Mutating a nanobody against a Bordetella carrier domain-containing protein

The target is a carrier domain-containing protein from Bordetella genomosp. 5: MGAPYRGSSAEAVFFVMSDIPTSDAVRHRIAALLEAEFGISAAALLADTAFTEIDSKFDSLALLEVQFLLEAEYKIEFPTMQPGDVLPVNVSELAAIVLERMQAHG

The starting nanobody, numbered sequentially along its chain, is: QVQLVESGGGLVQPGGSLRLSCAASGFPNRGSIVNWYRQVPGQGLEWVTSISFGGLALYADSVKGRFTVSRDNPKSTVSLQMNSLKPEDTGVYYCMAHRIFDDEHEHWGQGTQVTVSS

The two are predicted to dock like this:
Amino acid sequence: MGAPYRGSSAEAVFFVMSDIPTSDAVRHRIAALLEAEFGISAAALLADTAFTEIDSKFDSLALLEVQFLLEAEYKIEFPTMQPGDVLPVNVSELAAIVLERMQAHG
Amino acid sequence: QVQLVESGGGLVQPGGSLRLSCAASGFPNRGSIVNWYRQVPGQGLEWVTSISFGGLALYADSVKGRFTVSRDNPKSTVSLQMNSLKPEDTGVYYCMAHRIFDDEHEHWGQGTQVTVSS
Repeated sequence: MGAPYRGSSAEAVFFVMSDIPTSDAVRHRIAALLEAEFGISAAALLADTAFTEIDSKFDSLALLEVQFLLEAEYKIEFPTMQPGDVLPVNVSELAAIVLERMQAHG
Repeated sequence: QVQLVESGGGLVQPGGSLRLSCAASGFPNRGSIVNWYRQVPGQGLEWVTSISFGGLALYADSVKGRFTVSRDNPKSTVSLQMNSLKPEDTGVYYCMAHRIFDDEHEHWGQGTQVTVSS
């Protein structure tokens, strides 16, 4: 849990001063955001269907675009990808990264 | 209704340059990826480059360093700057657009001919 401080945005301060969101809460918010942005069913995302099963053309470019959306929404930075890194393949894996970065944002 | 129209093709000498354009109408820009493919005589359809709504781009190895894709979202236009052209770049160039997470809808242009010859 991060410490509150003066001068931060109201959204950021409220988040730090409230309960840390659960993994499931982050998952649901990501699914809703992706549904609103891309028109995909949140139910398919919440079932943790692989992104490549939803969209056979889903690739690293698509993933980076999703990451940019989440970075803007949550005011976080995703880790820089390295050769051989395991990329997130579904909403649960994205949510785990988002939650980790939100906690480290501090 | 979605329409994509390519333009800017033509005949150019080896080492020359061309700039292709893909103009979209009725196309949902947000959450989209625009791709360039080419059909080379005697070969199948070959992916050339892709660009996301946010402007991130990927290139086939055969064109890296020579081709640059760019996107003007307010004008719904994607451009492909092709430099240092080679005879093997000859073909019909198509733009194709799809939305991320949409496995059902691909939108293709009619193609524009690029011929690289002395």

All structures and binding effects here are predicted by computation, not measured.

Is I100F with D102R expected to enhance or reduce affinity relative to the reference, the best design so far and initially the starting nanobody? It is expected to reduce it greatly. Binder I100 rests against target F38, F58, A62 and E65, while binder D102 only grazes target D55 and K57. The mutant has no reliable pose, so crowding by phenylalanine is only a possibility.

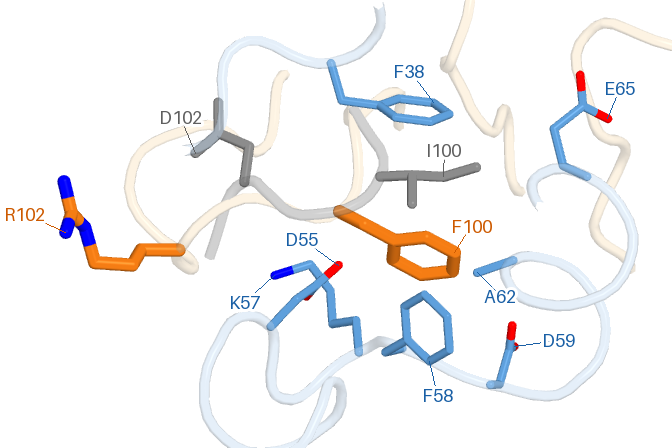
I100F and D102R on the earlier pose, with old side chains gray, new ones orange and target residues, including F38, K57 and F58, blue. Throughout, dashed lines are the polar contacts of just the one model drawn; the description keeps to bonds found in a majority of the models.

Do S52W and I100F give better predicted affinity than the reference has? No, far poorer. Binder S52 touches target L61 and hydrogen-bonds to target E65, which binder I100 also contacts. Two large rings may not fit here, though the mutant's placement is uncertain.

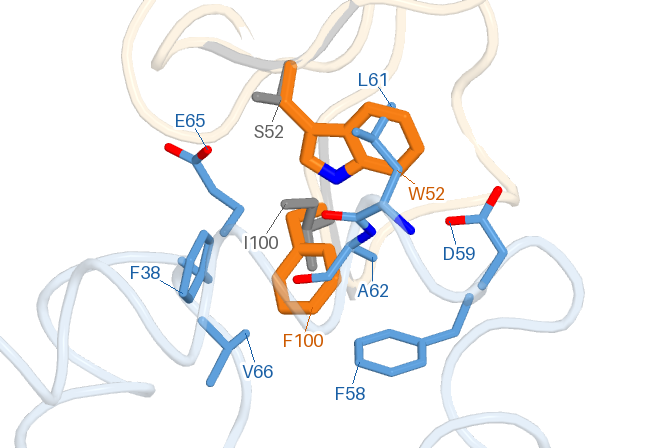
S52W and I100F on the earlier pose, near target F38, L61 and E65.

What are L58M and R99W predicted to do to binding? Impair it severely. Binder L58 lies against target L61, and binder R99 touches target F38 and hydrogen-bonds to the target's E37 backbone. No dependable structure shows which mutation is responsible.

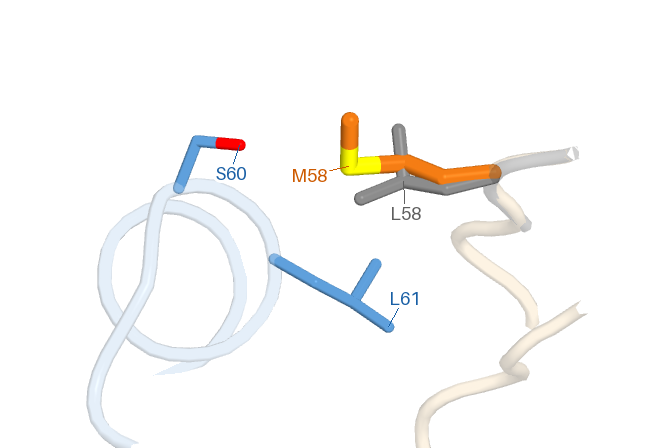
L58M on the earlier pose, beside target S60 and L61.

Should R99W with D103R raise or lower computed affinity? It lowers it sharply. Binder D103 hydrogen-bonds to target S56 and forms a salt bridge with target K57, despite the like charge of target D55 nearby. Arginine might repel that lysine, but the pose is unresolved and binder R99's contacts are also at stake.

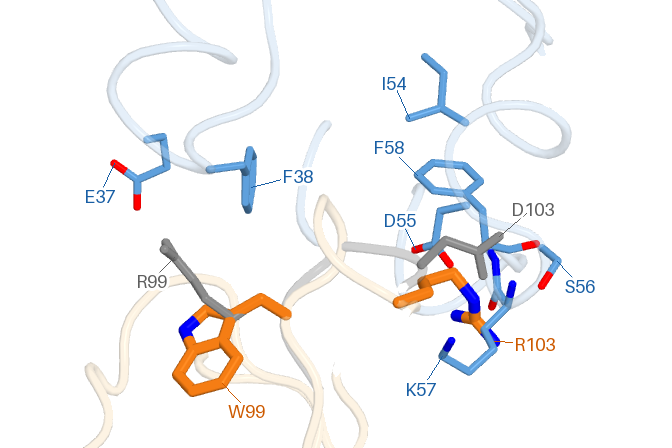
R99W and D103R on the earlier pose, near target E37, S56 and K57.

Do L58I and F101H improve on the reference's predicted affinity? No, it falls steeply. Binder L58 touches target L61, while binder F101 occupies a hydrophobic pocket of target L34, F38, I40, F51, I54, F58 and V66. Polar histidine probably suits this pocket poorly, although the mutant cannot be placed reliably.

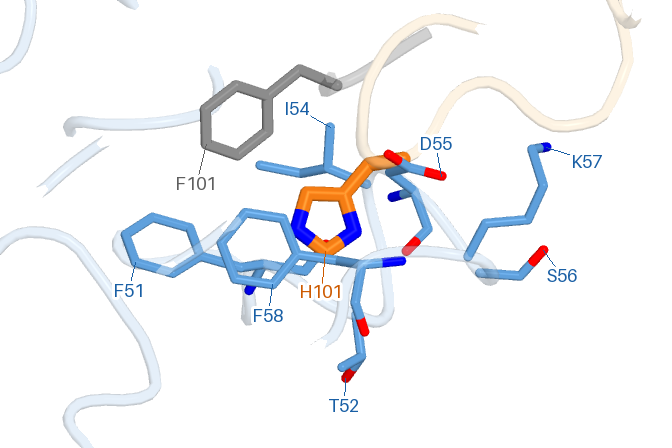
F101H on the earlier pose, near target F51, I54 and F58.

How do F53E and F101M affect modelled binding? They impair it greatly. Binder F53 only brushes target E65, but glutamate would bring a like charge near it, and methionine lacks the ring that occupied the pocket. Without a credible pose, both explanations remain inferences.

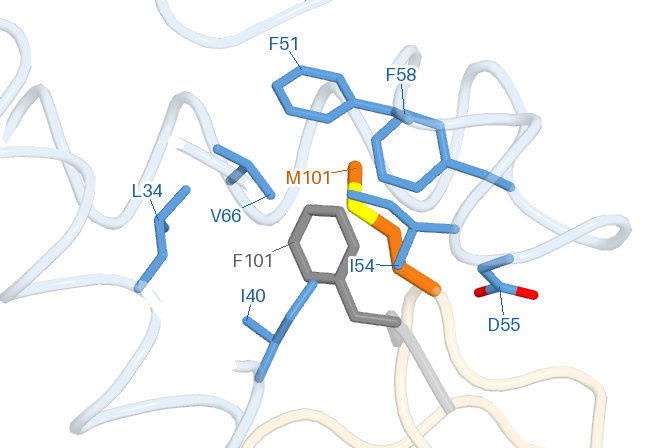
F101M on the earlier pose, among target L34, F51 and V66.

Is L56F with D102G expected to strengthen or weaken binding? To weaken it greatly. Binder L56 contacts target L64, and binder D102 hardly meets the target. These sparse contacts do not explain the loss, and the new ones are uncertain.

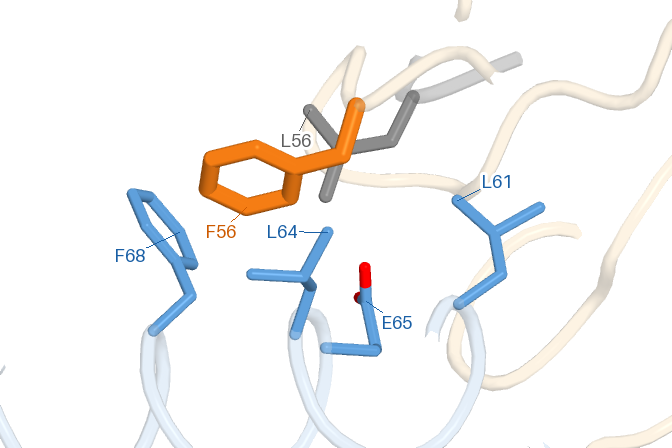
L56F near target L61, L64 and F68.

Does the mutant with R30S and F101S beat the reference in predicted affinity? No, it falls far short. Binder R30 forms a salt bridge with target E37. Small, neutral serines can presumably replace neither that charge nor the pocket-filling ring, and no convincing pose emerges.

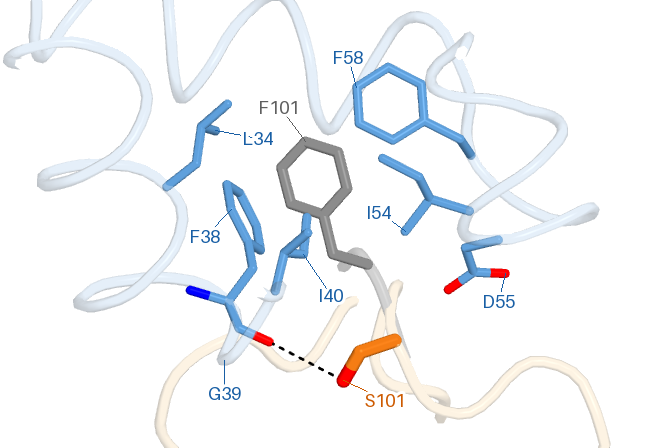
F101S among target L34, F38 and F58.

What is the computed effect of I33S and S52D on binding? A large loss. Binder I33 sits against target L61 and A62, and binder S52 hydrogen-bonds to target E65. The mutant's pose is doubtful, but lost hydrophobic contact and repulsion between acids could both contribute.

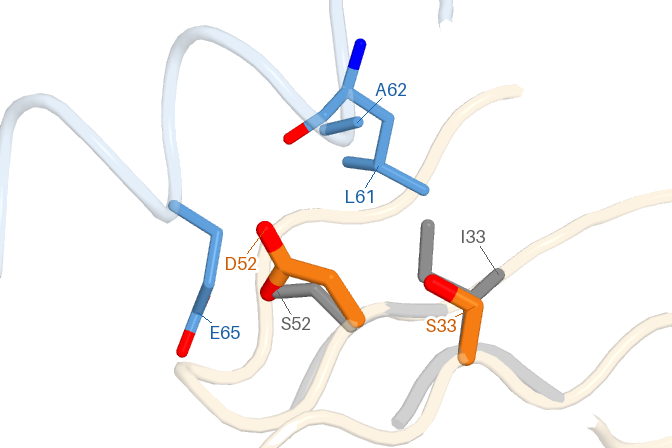
I33S and S52D on the earlier pose, near target L61, A62 and E65.

Are S52G and F53E expected to enhance or reduce affinity? To reduce it sharply. Glycine removes the hydroxyl that bonds to target E65, while glutamate adds negative charge nearby. Either could hurt, and no trustworthy pose separates them.

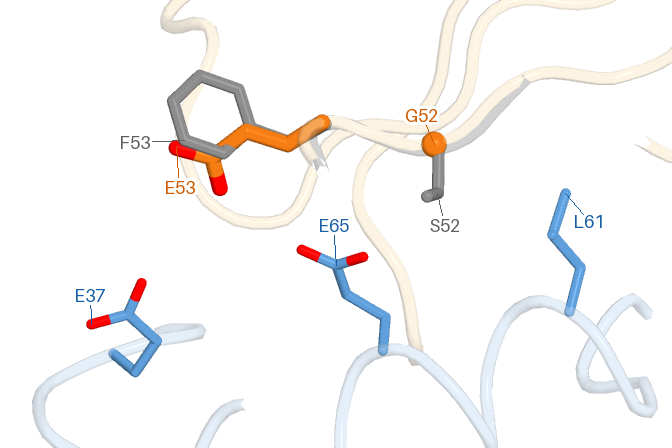
S52G and F53E on the earlier pose, near target E37, L61 and E65.

Do G54H and R99W give better predicted affinity than the reference has? Yes, and this mutant becomes the reference. Binder G54 offered target E65 only a backbone hydrogen bond, whereas H54 bonds to it through the side chain and lies against target E65 and F68. Binder W99 gives up arginine's contacts with target E37 and F38 and merely grazes target D55. The contacts suggest that histidine supplies the gain, but no mutant isolates it.

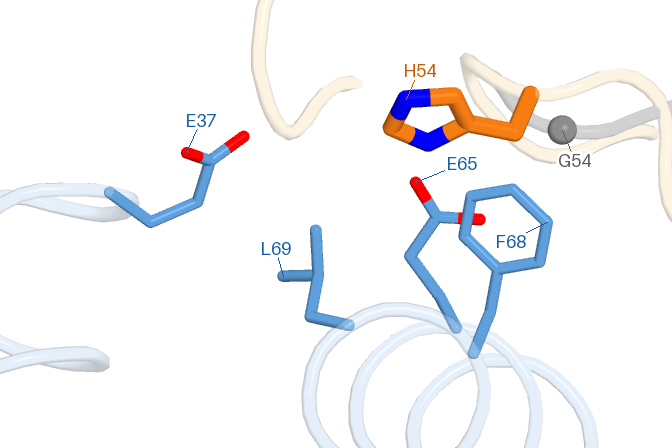
G54H near target E65, F68 and L69.

What are S52F and L58W predicted to do to binding? Impair it severely. Both original binder residues touch target L61, and S52 also bonds to target E65. Two bulky rings may overcrowd this patch, though the modelled arrangement is unreliable.

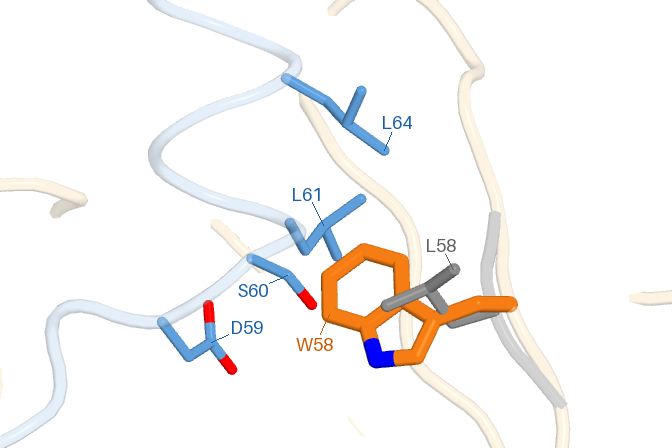
L58W on the earlier pose, near target S60, L61 and L64.

Is S52V with F101L expected to raise or lower affinity? To lower it greatly. The nanobody adopts a different pose, with its V52 against target E65 and F68 but without serine's hydrogen bond. Binder L101 meets target L64 instead of the pocket, and the backbone hydrogen bond to target D55 is gone. Weakening two anchors together may explain the shift.

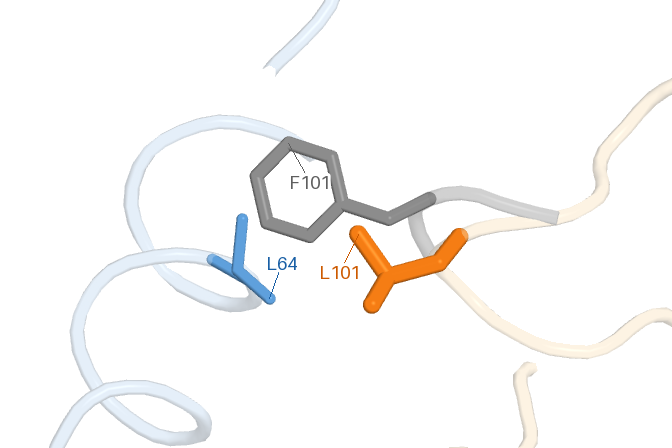
F101L beside target L64, with the old binder laid onto the new pose.

Do F53I and E106W improve on the reference's computed affinity? No, it is far poorer. Binder I53 skims target E65 just as phenylalanine did. Binder W106 still touches target K57 but cannot keep glutamate's salt bridge, which suggests that this charge pair matters.

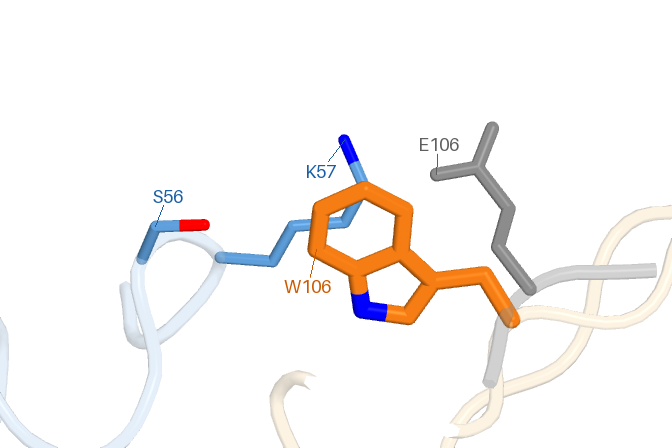
E106W beside target S56 and K57.

How do L58M and I100L affect predicted binding? They impair it. Binder M58 keeps the contact with target L61, and binder L100 keeps isoleucine's partners, target F38, F58, A62 and E65. Elsewhere, binder H54 gains a backbone hydrogen bond to target E65, and binder I33 loses touch with target L61. These contacts do not clearly explain the decline.

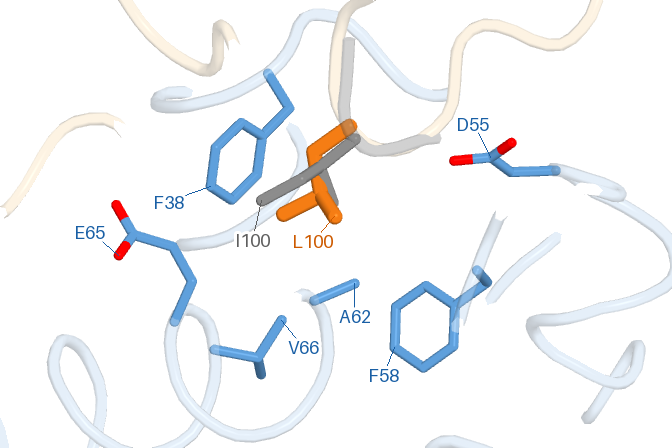
I100L among target F38, F58, A62 and E65.

Is S52T with L58M expected to enhance or reduce affinity? To enhance it, so both mutations join G54H and R99W in the reference. Binder T52 retains serine's contacts with target L61 and E65, including the hydrogen bond, and binder M58 reaches target S60 as well as L61. Again binder H54 gains its backbone bond and binder I33 loses target L61. Threonine adds a methyl group while keeping a hydroxyl, which may tighten the fit, though the credit belongs to the pair.

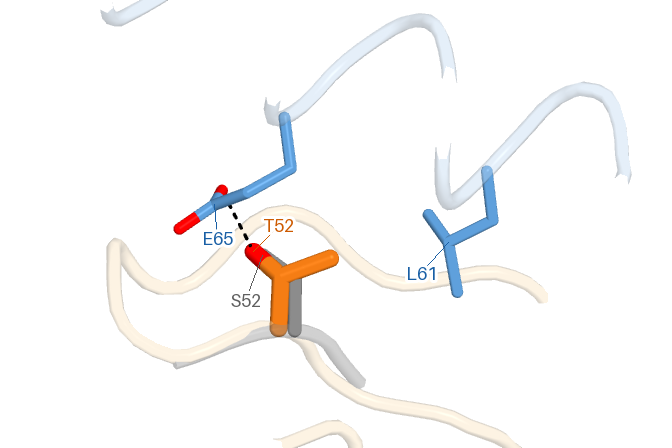
S52T beside target L61 and E65.

Do L56Y and F101I give better predicted affinity than this reference has? No, far poorer. Binder L56 lies against target L64, and binder F101 fills the hydrophobic pocket. Branched isoleucine may be a poor substitute for a flat ring, but with no settled pose, tyrosine could also be responsible.

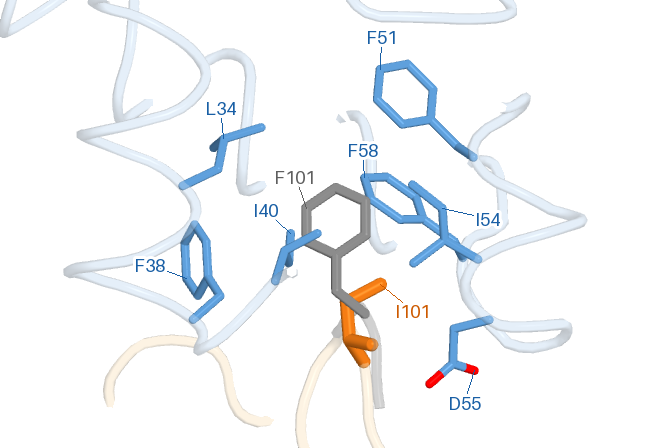
F101I among target L34, F38, F51 and F58.

The best design carries S52T, G54H, L58M and R99W, and is predicted to bind far better than the start, with a confidently modelled interface: QVQLVESGGGLVQPGGSLRLSCAASGFPNRGSIVNWYRQVPGQGLEWVTSITFHGLAMYADSVKGRFTVSRDNPKSTVSLQMNSLKPEDTGVYYCMAHWIFDDEHEHWGQGTQVTVSS

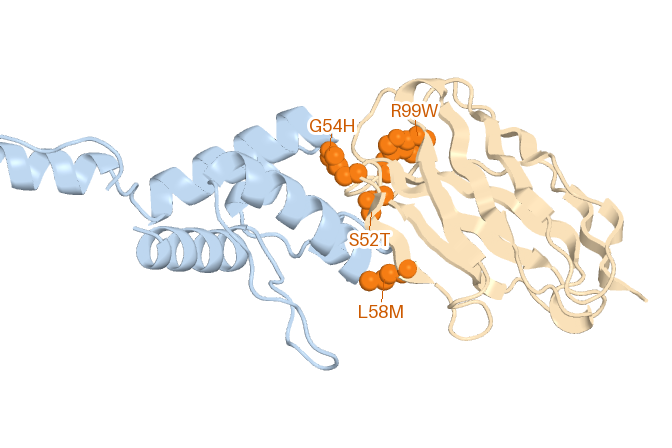
The final complex, with the target pale blue, the binder pale orange and the mutated side chains as orange spheres.

The predictions favor a hydrophobic anchor in the binder's CDR3 loop, with F101 in the pocket and I100 beside it. Every mutant replacing either fares worse, although each also carries a second mutation. In CDR2 they favor hydrogen-bond partners for target E65: a small hydroxyl-bearing residue at binder position 52 and histidine at 54. Binder L56 and M58 cover target L64 and L61 on the same helix. Around this core, binder R30 and E106 pair with target E37 and K57, and binder D103 hydrogen-bonds to target S56.

Context matters, since L58M and R99W together severely impair predicted binding in the starting nanobody, yet both appear in the best design. With that caution, the predictions argue against losing the ring at binder position 101, placing bulky aromatics at 52 or 100, adding acids near target E65, or giving up the salt bridges made by binder R30 and E106.